# Mutating a minibinder against NADH dehydrogenase

The starting design is an 81-residue helical minibinder that rests its first two helices against an NADH dehydrogenase from Actinomycetota. Every structure and binding outcome here is computed, with nothing measured in the lab.

Target sequence: MSVGAQIQKLRKQYPESTSAVLPALRLAQEEQGGWLPPEALREVADALDLTPAYCLSIASFYDQFRLEPMGRTVVEVCTNVSCALSGAQQVVEAFERELGVEAGSTSEDGAFTLGTVECLGGCGWATVVAIDNRHRLRVQAADVPGIVEELRDA

Starting binder: SSIWDLYLEYYLEASEEEIAMLIPHMLKRHGRYRPRRAAEALVEVIRQRPEKAEVVVREARRNAGKYPNFKRLFEEILRNN

Co-folded model of the target and the binder:
């Protein structure tokens, strides 16, 4: 089933097209590998009989939507209160240094996206890092160079 | 067909209040890593809708402190247009 058809089916669960925009954007983002290119925004808009500009405005307001392409490997560091108390900021900084990219961005060669998230589950195992949705527990800044070396060799 | 065409389309039809609300979010998303494109989009809004210049300039400057390359490029492009 095409993304447009899936969105039209999803639309039926809501009283108005505008009420379906967030779930439709989430579905489109998953289908596009974790981000919303302009063509995905157009697909959502067409399926909901809205404009692409309106869909972009909604996607811009909500941090869960990525409006830039994702790297081939996605690294996400948990920065909630428990992970922050365990040095998550130092872990983020170590990844920025080793990957050559600031948090929230994708490296120039397209290999890595580094992000922060507020909850990955498992805060008793701080700091938690997700790499392509697989969790690594108890990550400290000192572990990061070895982790990045492993990711580059894969 | 670029995301910047969509931002422009939105701003051209948006109220001043809607412009003021979106500029901070656009800069949060793009101001660090796409500073020139963000600045060009906002200056193009001013060019096509001069009556919106005050809100665009005010909000861009209010939010530019976190994005030094955007701040520099916005002022440069604005000055040249």
């Amino acid at each position: 089933m095409s993304v447009g058809a899936q969105i039209q089916k999803l639309r039926k669960q809501y009283p108005e097209s505008t009420s379906a925009v967030l779930p439709a954007l989430r579905l489109a983002q998953e289908e596009q590998g974790g981000w919303l290119p302009p063509e995905a925004l157009r697909e959502v808009a067409d399926a909901l009989d809205l404009t692409p500009a309106y869909c972009l405005s909604i996607a811009s307001f909500y941090d869960q939507f990525r409006l830039e392409p994702m790297g081939r490997t996605v690294v996400e560091v948990c920065t909630n209160v428990s992970c922050a108390l365990s040095g998550a900021q130092q872990v983020v900084e170590a990844f920025e240094r080793e990957l050559g990219v600031e948090a929230g961005s994708t490296s120039e060669d397209g290999a890595f996206t580094l992000g922060t998230v507020e909850c990955l589950g498992g805060c008793g195992w701080a700091t938690v890092v997700a790499i392509d949705n697989r969790h690594r527990l108890r990550v400290q800044a000192a572990d990061v160079p070895g982790i990045v070396e492993e990711l580059r060799d894969a | 067909s670029s995301i910047w065409d969509l931002y422009l389309e939105y701003y051209l039809e948006a109220s001043e209040e809607e412009i003021a609300m979106l500029i901070p979010h656009m800069l949060k998303r793009h101001g660090r890593y796409r500073p020139r494109r963000a600045a060009e989009a906002l200056v193009e809004v001013i060019r096509q809708r001069p009556e919106k210049a005050e809100v665009v300039v005010r909000e861009a400057r209010r939010n530019a402190g976190k994005y030094p390359n955007f701040k520099r490029l916005f002022e440069e492009i604005l000055r040249n247009n």

Binder helix 1 lies along the target's Pro52, Ala53 and Leu56. Helix 2 covers target Phe61 and reaches the loop beyond it, where binder Arg29 hydrogen-bonds to the backbone of Ala59, Ser60, Tyr62 and Phe65. Each mutant is built from, and compared with, the current lead, the best design so far.

## Leu22Ala + Arg29Tyr

Leu22Ala + Arg29Tyr sends predicted affinity sharply down. No reliable pose emerges, so the explanation rests on what helix 2 gives up. Alanine is probably too short to replace leucine against target Ser57 and Phe61, and tyrosine cannot copy arginine's fan of hydrogen bonds.

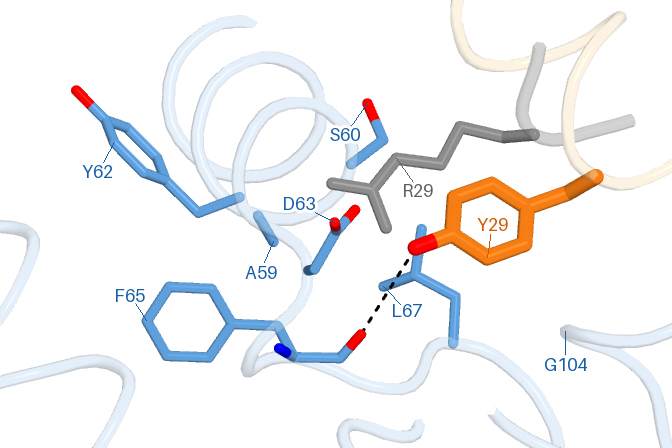
Arg29Tyr near target Ala59, Ser60, Tyr62 and Phe65, with the old side chain gray, the new one orange and target residues blue. The close-ups each come from a single predicted structure, whose polar contacts are dashed; the text counts only contacts that most of the models share.

## Leu6Ile + Gly31Ala

Incorporating Leu6Ile + Gly31Ala is predicted to boost affinity. In helix 1, Leu6 touches target Pro52 and Leu56, while Ile6 also reaches Pro38, Leu41, Arg42 and Ala53. Branching closer to the backbone seems to suit this largely nonpolar patch. Ala31 makes no lasting contact but may steady helix 2, so either mutation could contribute. This becomes the current lead.

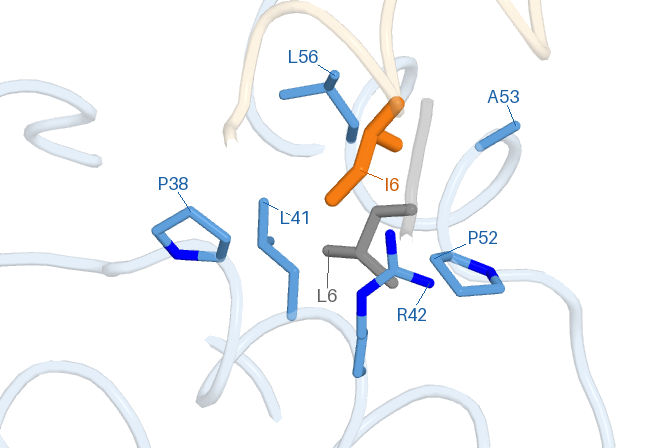
Leu6Ile among target Pro38, Leu41, Arg42, Pro52, Ala53 and Leu56.

## Tyr10Leu + His25Lys

The Tyr10Leu + His25Lys variant shows better predicted binding. Leu10 keeps tyrosine's contacts with target Ala53 and Ser57 and adds Leu56, suggesting that a compact hydrophobic group fits well between the helices. On helix 2, Lys25 lies against target Ser60 and Phe61, as histidine does. Binder Met21 gains contact with Phe61, though Tyr7 loses its hydrogen bond to Ser60. Both mutations carry forward.

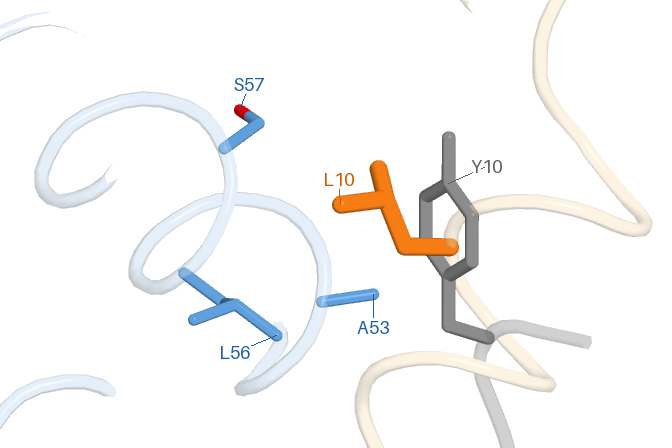
Tyr10Leu beside target Ala53, Leu56 and Ser57.

## Ile6Leu + Arg37Glu

The Ile6Leu + Arg37Glu variant is expected to bind less strongly. Leucine keeps target Pro38 and Leu41 but loses Arg42, Pro52 and Leu56, again pointing to isoleucine as the better shape. The charge reversal in helix 3 has no steady target contact, though an indirect effect is possible. The lead keeps Ile6.

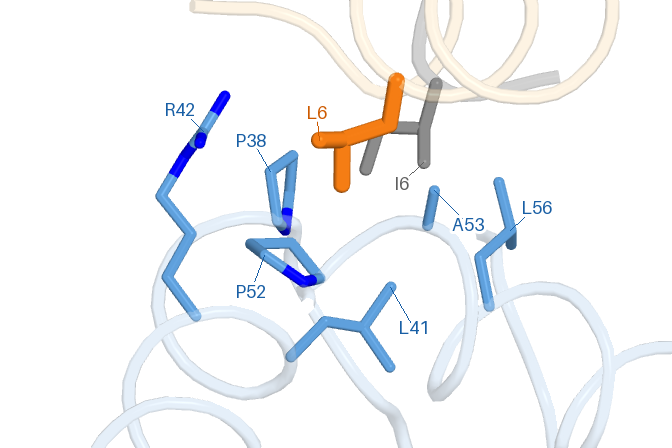
Ile6Leu with target Pro38, Leu41, Arg42, Pro52, Ala53 and Leu56.

## Glu16Asp + Glu40Arg

Glu16Asp + Glu40Arg leaves predicted affinity about level. Neither position, in helices 2 and 3 respectively, engages the target before or after, which probably explains the tolerance. Neither mutation is kept.

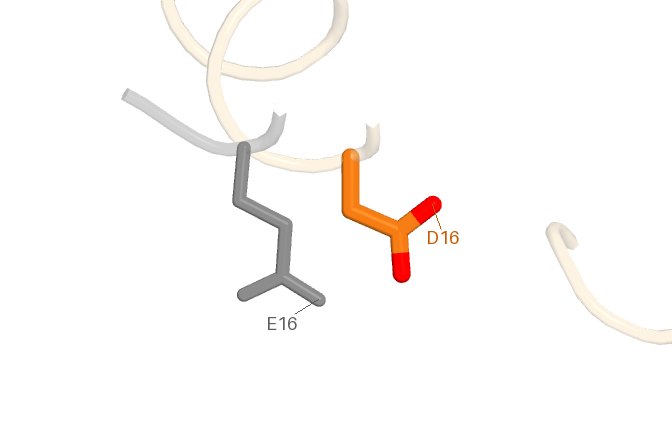
Glu16Asp, with no target residue close enough to draw.

## Arg29Glu + Asn69Met

Incorporating Arg29Glu + Asn69Met is expected to reduce affinity. Glu29 trades arginine's hydrogen bonds for others to the backbone of target Leu67 and Glu68, and binder Lys28 loses its salt bridge to Asp63. A negative charge plausibly sits poorly beside this acidic loop. Met69, in helix 5, stays off the interface.

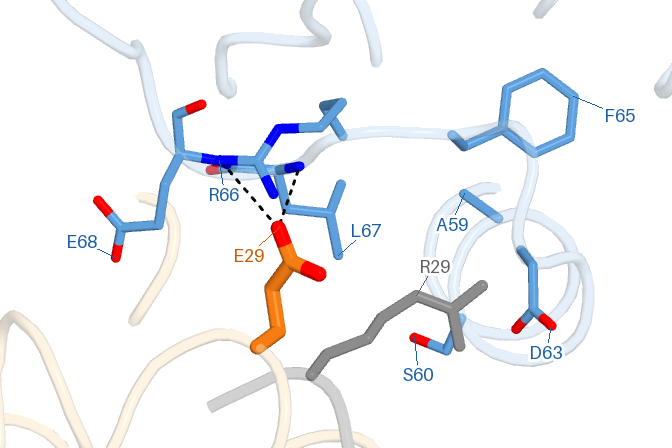
Arg29Glu near target Ser60, Asp63, Phe65, Leu67 and Glu68.

## Ser2Ile + Pro68Ala

The Ser2Ile + Pro68Ala variant shows far poorer predicted binding. Near the binder's N-terminus, Ser2 only grazes target Pro38 and Arg42, whereas Ile2 meets Trp35 and Pro69 in a shifted pose. Binder Ile6 loses Leu41 and Leu10 loses Ala53, so the new hydrophobic contact may pull helix 1 out of place. Position 68, in helix 5, has no steady contact but could affect the fold.

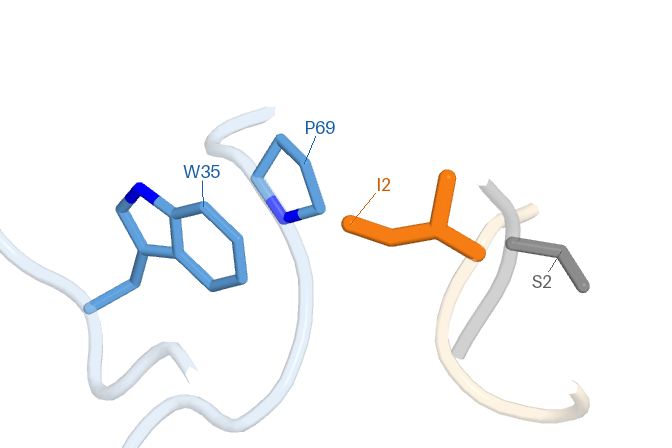
Ser2Ile near target Trp35 and Pro69, with the old binder overlaid on the new pose.

## Arg29His + His30Tyr

The Arg29His + His30Tyr variant likely binds less strongly, according to the prediction. His29 leaves arginine's backbone partners for target Arg66, Leu67 and Glu68. Next door, Tyr30 swaps a hydrogen bond to Glu68 for one to Leu67's backbone. The binder moves and its Ile3 loses Leu67, perhaps because the two rings fit the loop differently.

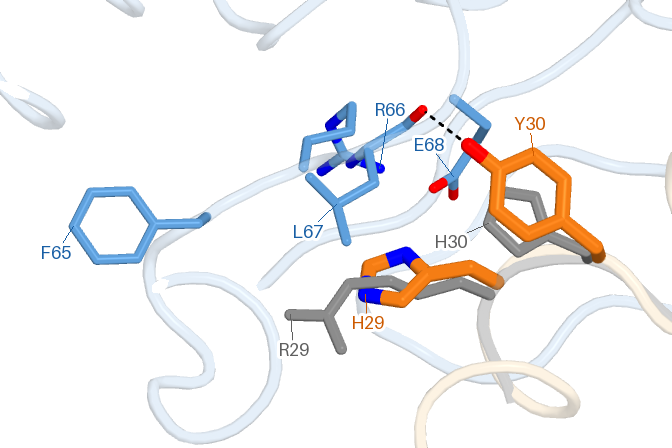
Arg29His + His30Tyr beside target Phe65, Arg66, Leu67 and Glu68.

## Ile3Pro + Leu22Asn

With Ile3Pro + Leu22Asn, computed affinity falls steeply. In a displaced pose, Pro3 meets target Glu68 instead of Leu67, and Asn22 leaves Phe61 for Leu56 and Ser57. Proline may distort helix 1, and polar asparagine is a poor partner for an aromatic ring. A new salt bridge from binder Glu9 to target Arg42 apparently cannot compensate.

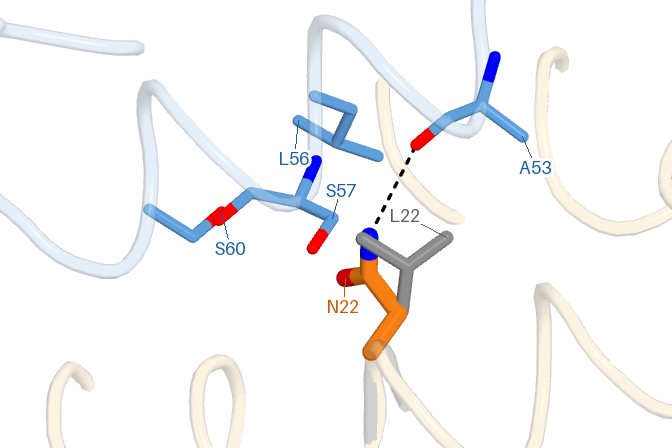
Leu22Asn near target Ala53, Leu56, Ser57 and Ser60.

## Ile3Gln + Arg34Ser

Incorporating Ile3Gln + Arg34Ser is predicted to cut affinity substantially. Gln3 still touches target Leu67 and hydrogen-bonds to the Gly104 backbone, but the pose changes. In the loop after helix 2, Ser34 loses arginine's salt bridge to target Glu68 and merely brushes Ala103. Either the polar group beside Leu67 or the missing charge could be responsible.

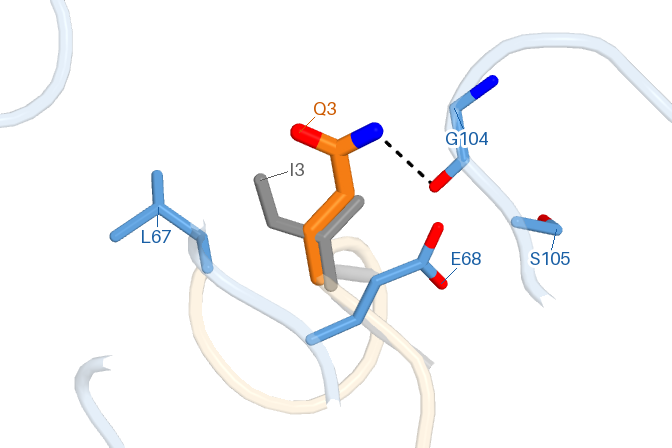
Ile3Gln with target Leu67, Glu68, Gly104 and Ser105.

## Arg29Asn + His30Gln

The Arg29Asn + His30Gln variant shows much weaker modelled binding. Asn29 retains only its contact with target Leu67. Gln30 hardly reaches that residue and drops histidine's hydrogen bond to Glu68. Both amides can form hydrogen bonds, but their geometry seems unsuited to this loop.

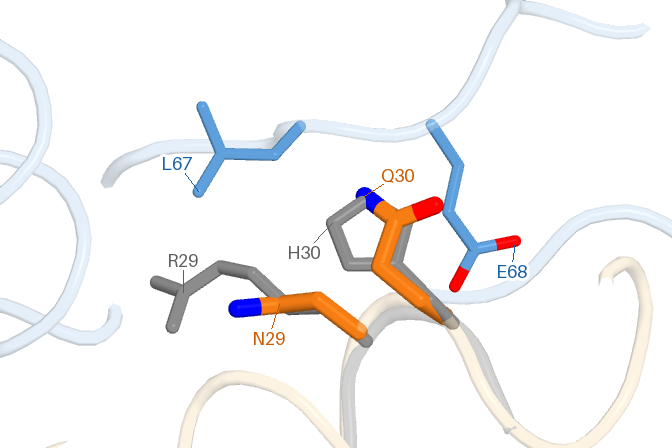
Arg29Asn + His30Gln beside target Leu67 and Glu68.

## Glu9Phe + Tyr33Arg

The Glu9Phe + Tyr33Arg variant is expected to bind far less strongly. In the lead, Glu9 of helix 1 rests against target Ala53 and Tyr33 of helix 2 skims Gly104. The mutant has no dependable pose, and these modest contacts do not explain so large a drop.

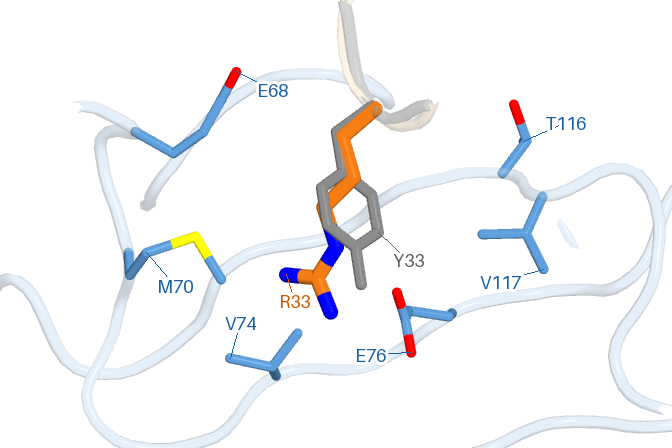
Tyr33Arg, overlaid on the earlier pose, near target Glu68, Glu76 and Thr116.

## Arg29His + Tyr33His

Arg29His + Tyr33His holds predicted affinity roughly steady. This time His29 stays against target Ser60 and Leu67 and hydrogen-bonds to the Ser60 backbone, while His33 makes only glancing contacts around Gly104. Arginine is therefore replaceable in some settings, perhaps when the Ser60 bond survives and His30 remains. The lead is unchanged.

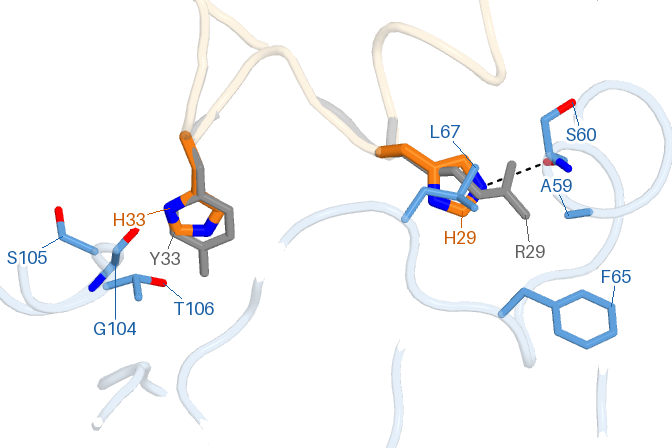
Arg29His + Tyr33His near target Ser60, Leu67, Gly104 and Ser105.

## Leu10Arg + Arg29Gln

Incorporating Leu10Arg + Arg29Gln is expected to lower affinity sharply. Arg10 keeps target Ala53 but loses Leu56 and Ser57, as might happen when a charge enters a snug nonpolar site. Gln29 bonds to the Phe65 and Leu67 backbone but no longer to Ser60. Binder Met21 and Leu22 both come away from Phe61.

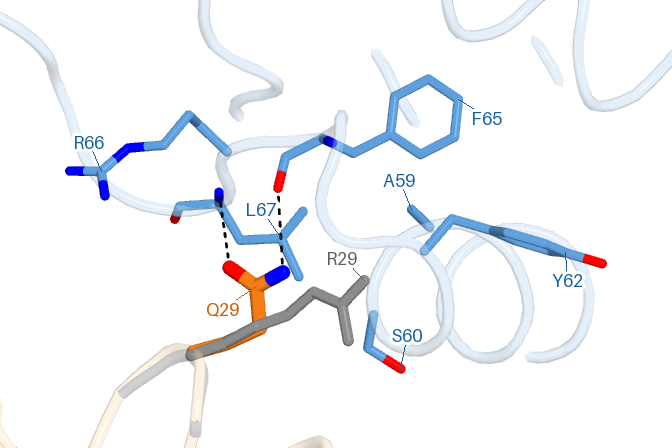
Arg29Gln among target Ala59, Ser60, Phe65 and Leu67.

## Glu13Leu + Met21Val

The Glu13Leu + Met21Val variant shows essentially unchanged predicted binding. Position 13, in helix 1, stays clear of the target, and Val21 covers Phe61 as methionine does, suggesting that a smaller hydrophobic group suffices. Binder Lys25 gains a salt bridge to target Asp63 and a hydrogen bond to the Phe61 backbone, without a clear benefit. Neither mutation is kept.

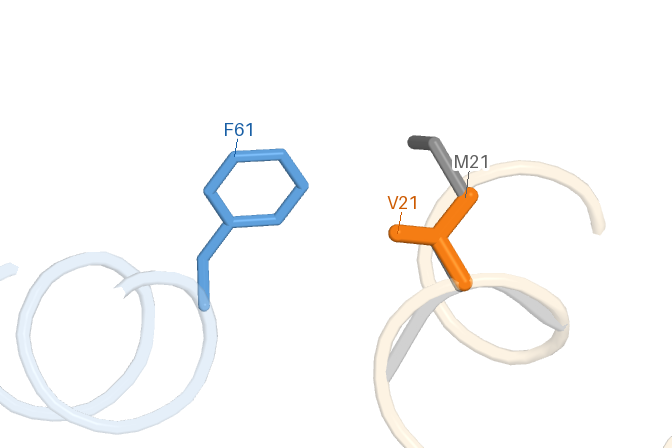
Met21Val against target Phe61.

## Arg29Phe + Arg34Thr

The Arg29Phe + Arg34Thr variant is predicted to bind less strongly. Phe29 touches target Leu67, but its ring cannot donate hydrogen bonds, and Thr34 gives up the salt bridge to Glu68. Losing both polar links probably loosens the hold on the loop.

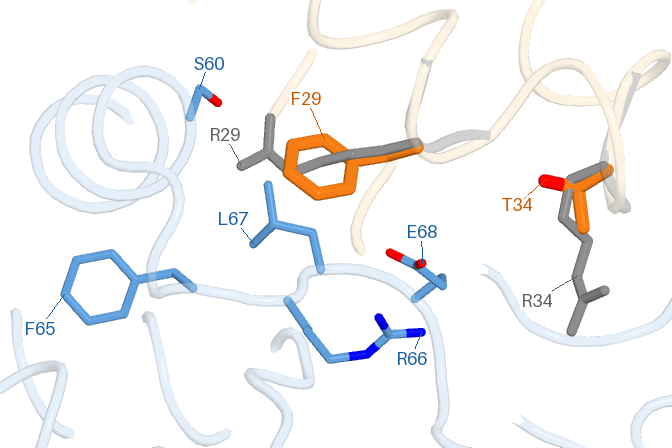
Arg29Phe + Arg34Thr near target Ser60, Phe65, Leu67 and Glu68.

## What this target wants

The best design carries Leu6Ile + Tyr10Leu + His25Lys + Gly31Ala. It has a confidently modelled interface and is predicted to bind far better than the starting design.

Final binder: SSIWDIYLELYLEASEEEIAMLIPKMLKRHARYRPRRAAEALVEVIRQRPEKAEVVVREARRNAGKYPNFKRLFEEILRNN

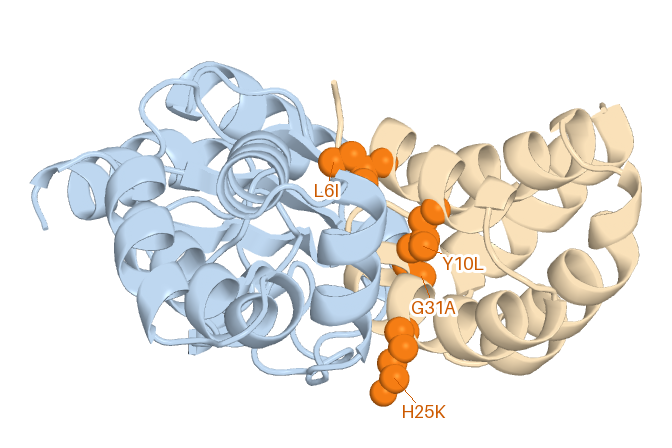
The final complex, with the target pale blue, the binder pale orange and mutated side chains as orange spheres.

Because mutations come in pairs, single-position preferences are inferences. On binder helix 1, the predictions favor aliphatic side chains: Ile3 against target Leu67, Ile6 in the patch around Leu41 and Pro52, and Leu10 over Ala53 and Leu56. On helix 2, they favor Leu22 and a hydrophobic residue at 21 covering target Phe61, with Lys25 alongside.

Along the target's acidic loop, they favor hydrogen-bond donors and positive charge: binder Arg29 for the backbone around Ser60, Lys28 for Asp63, and His30 and Arg34 for Glu68. Histidine is the only replacement at 29 that holds level, and only in one pairing.

The predictions argue against polar residues at binder positions 3, 10 and 22, shrinking Leu22, and giving up the polar links to the loop. Proline at 3, a bulky hydrophobic group at 2 and the Glu9Phe + Tyr33Arg pair also look best avoided.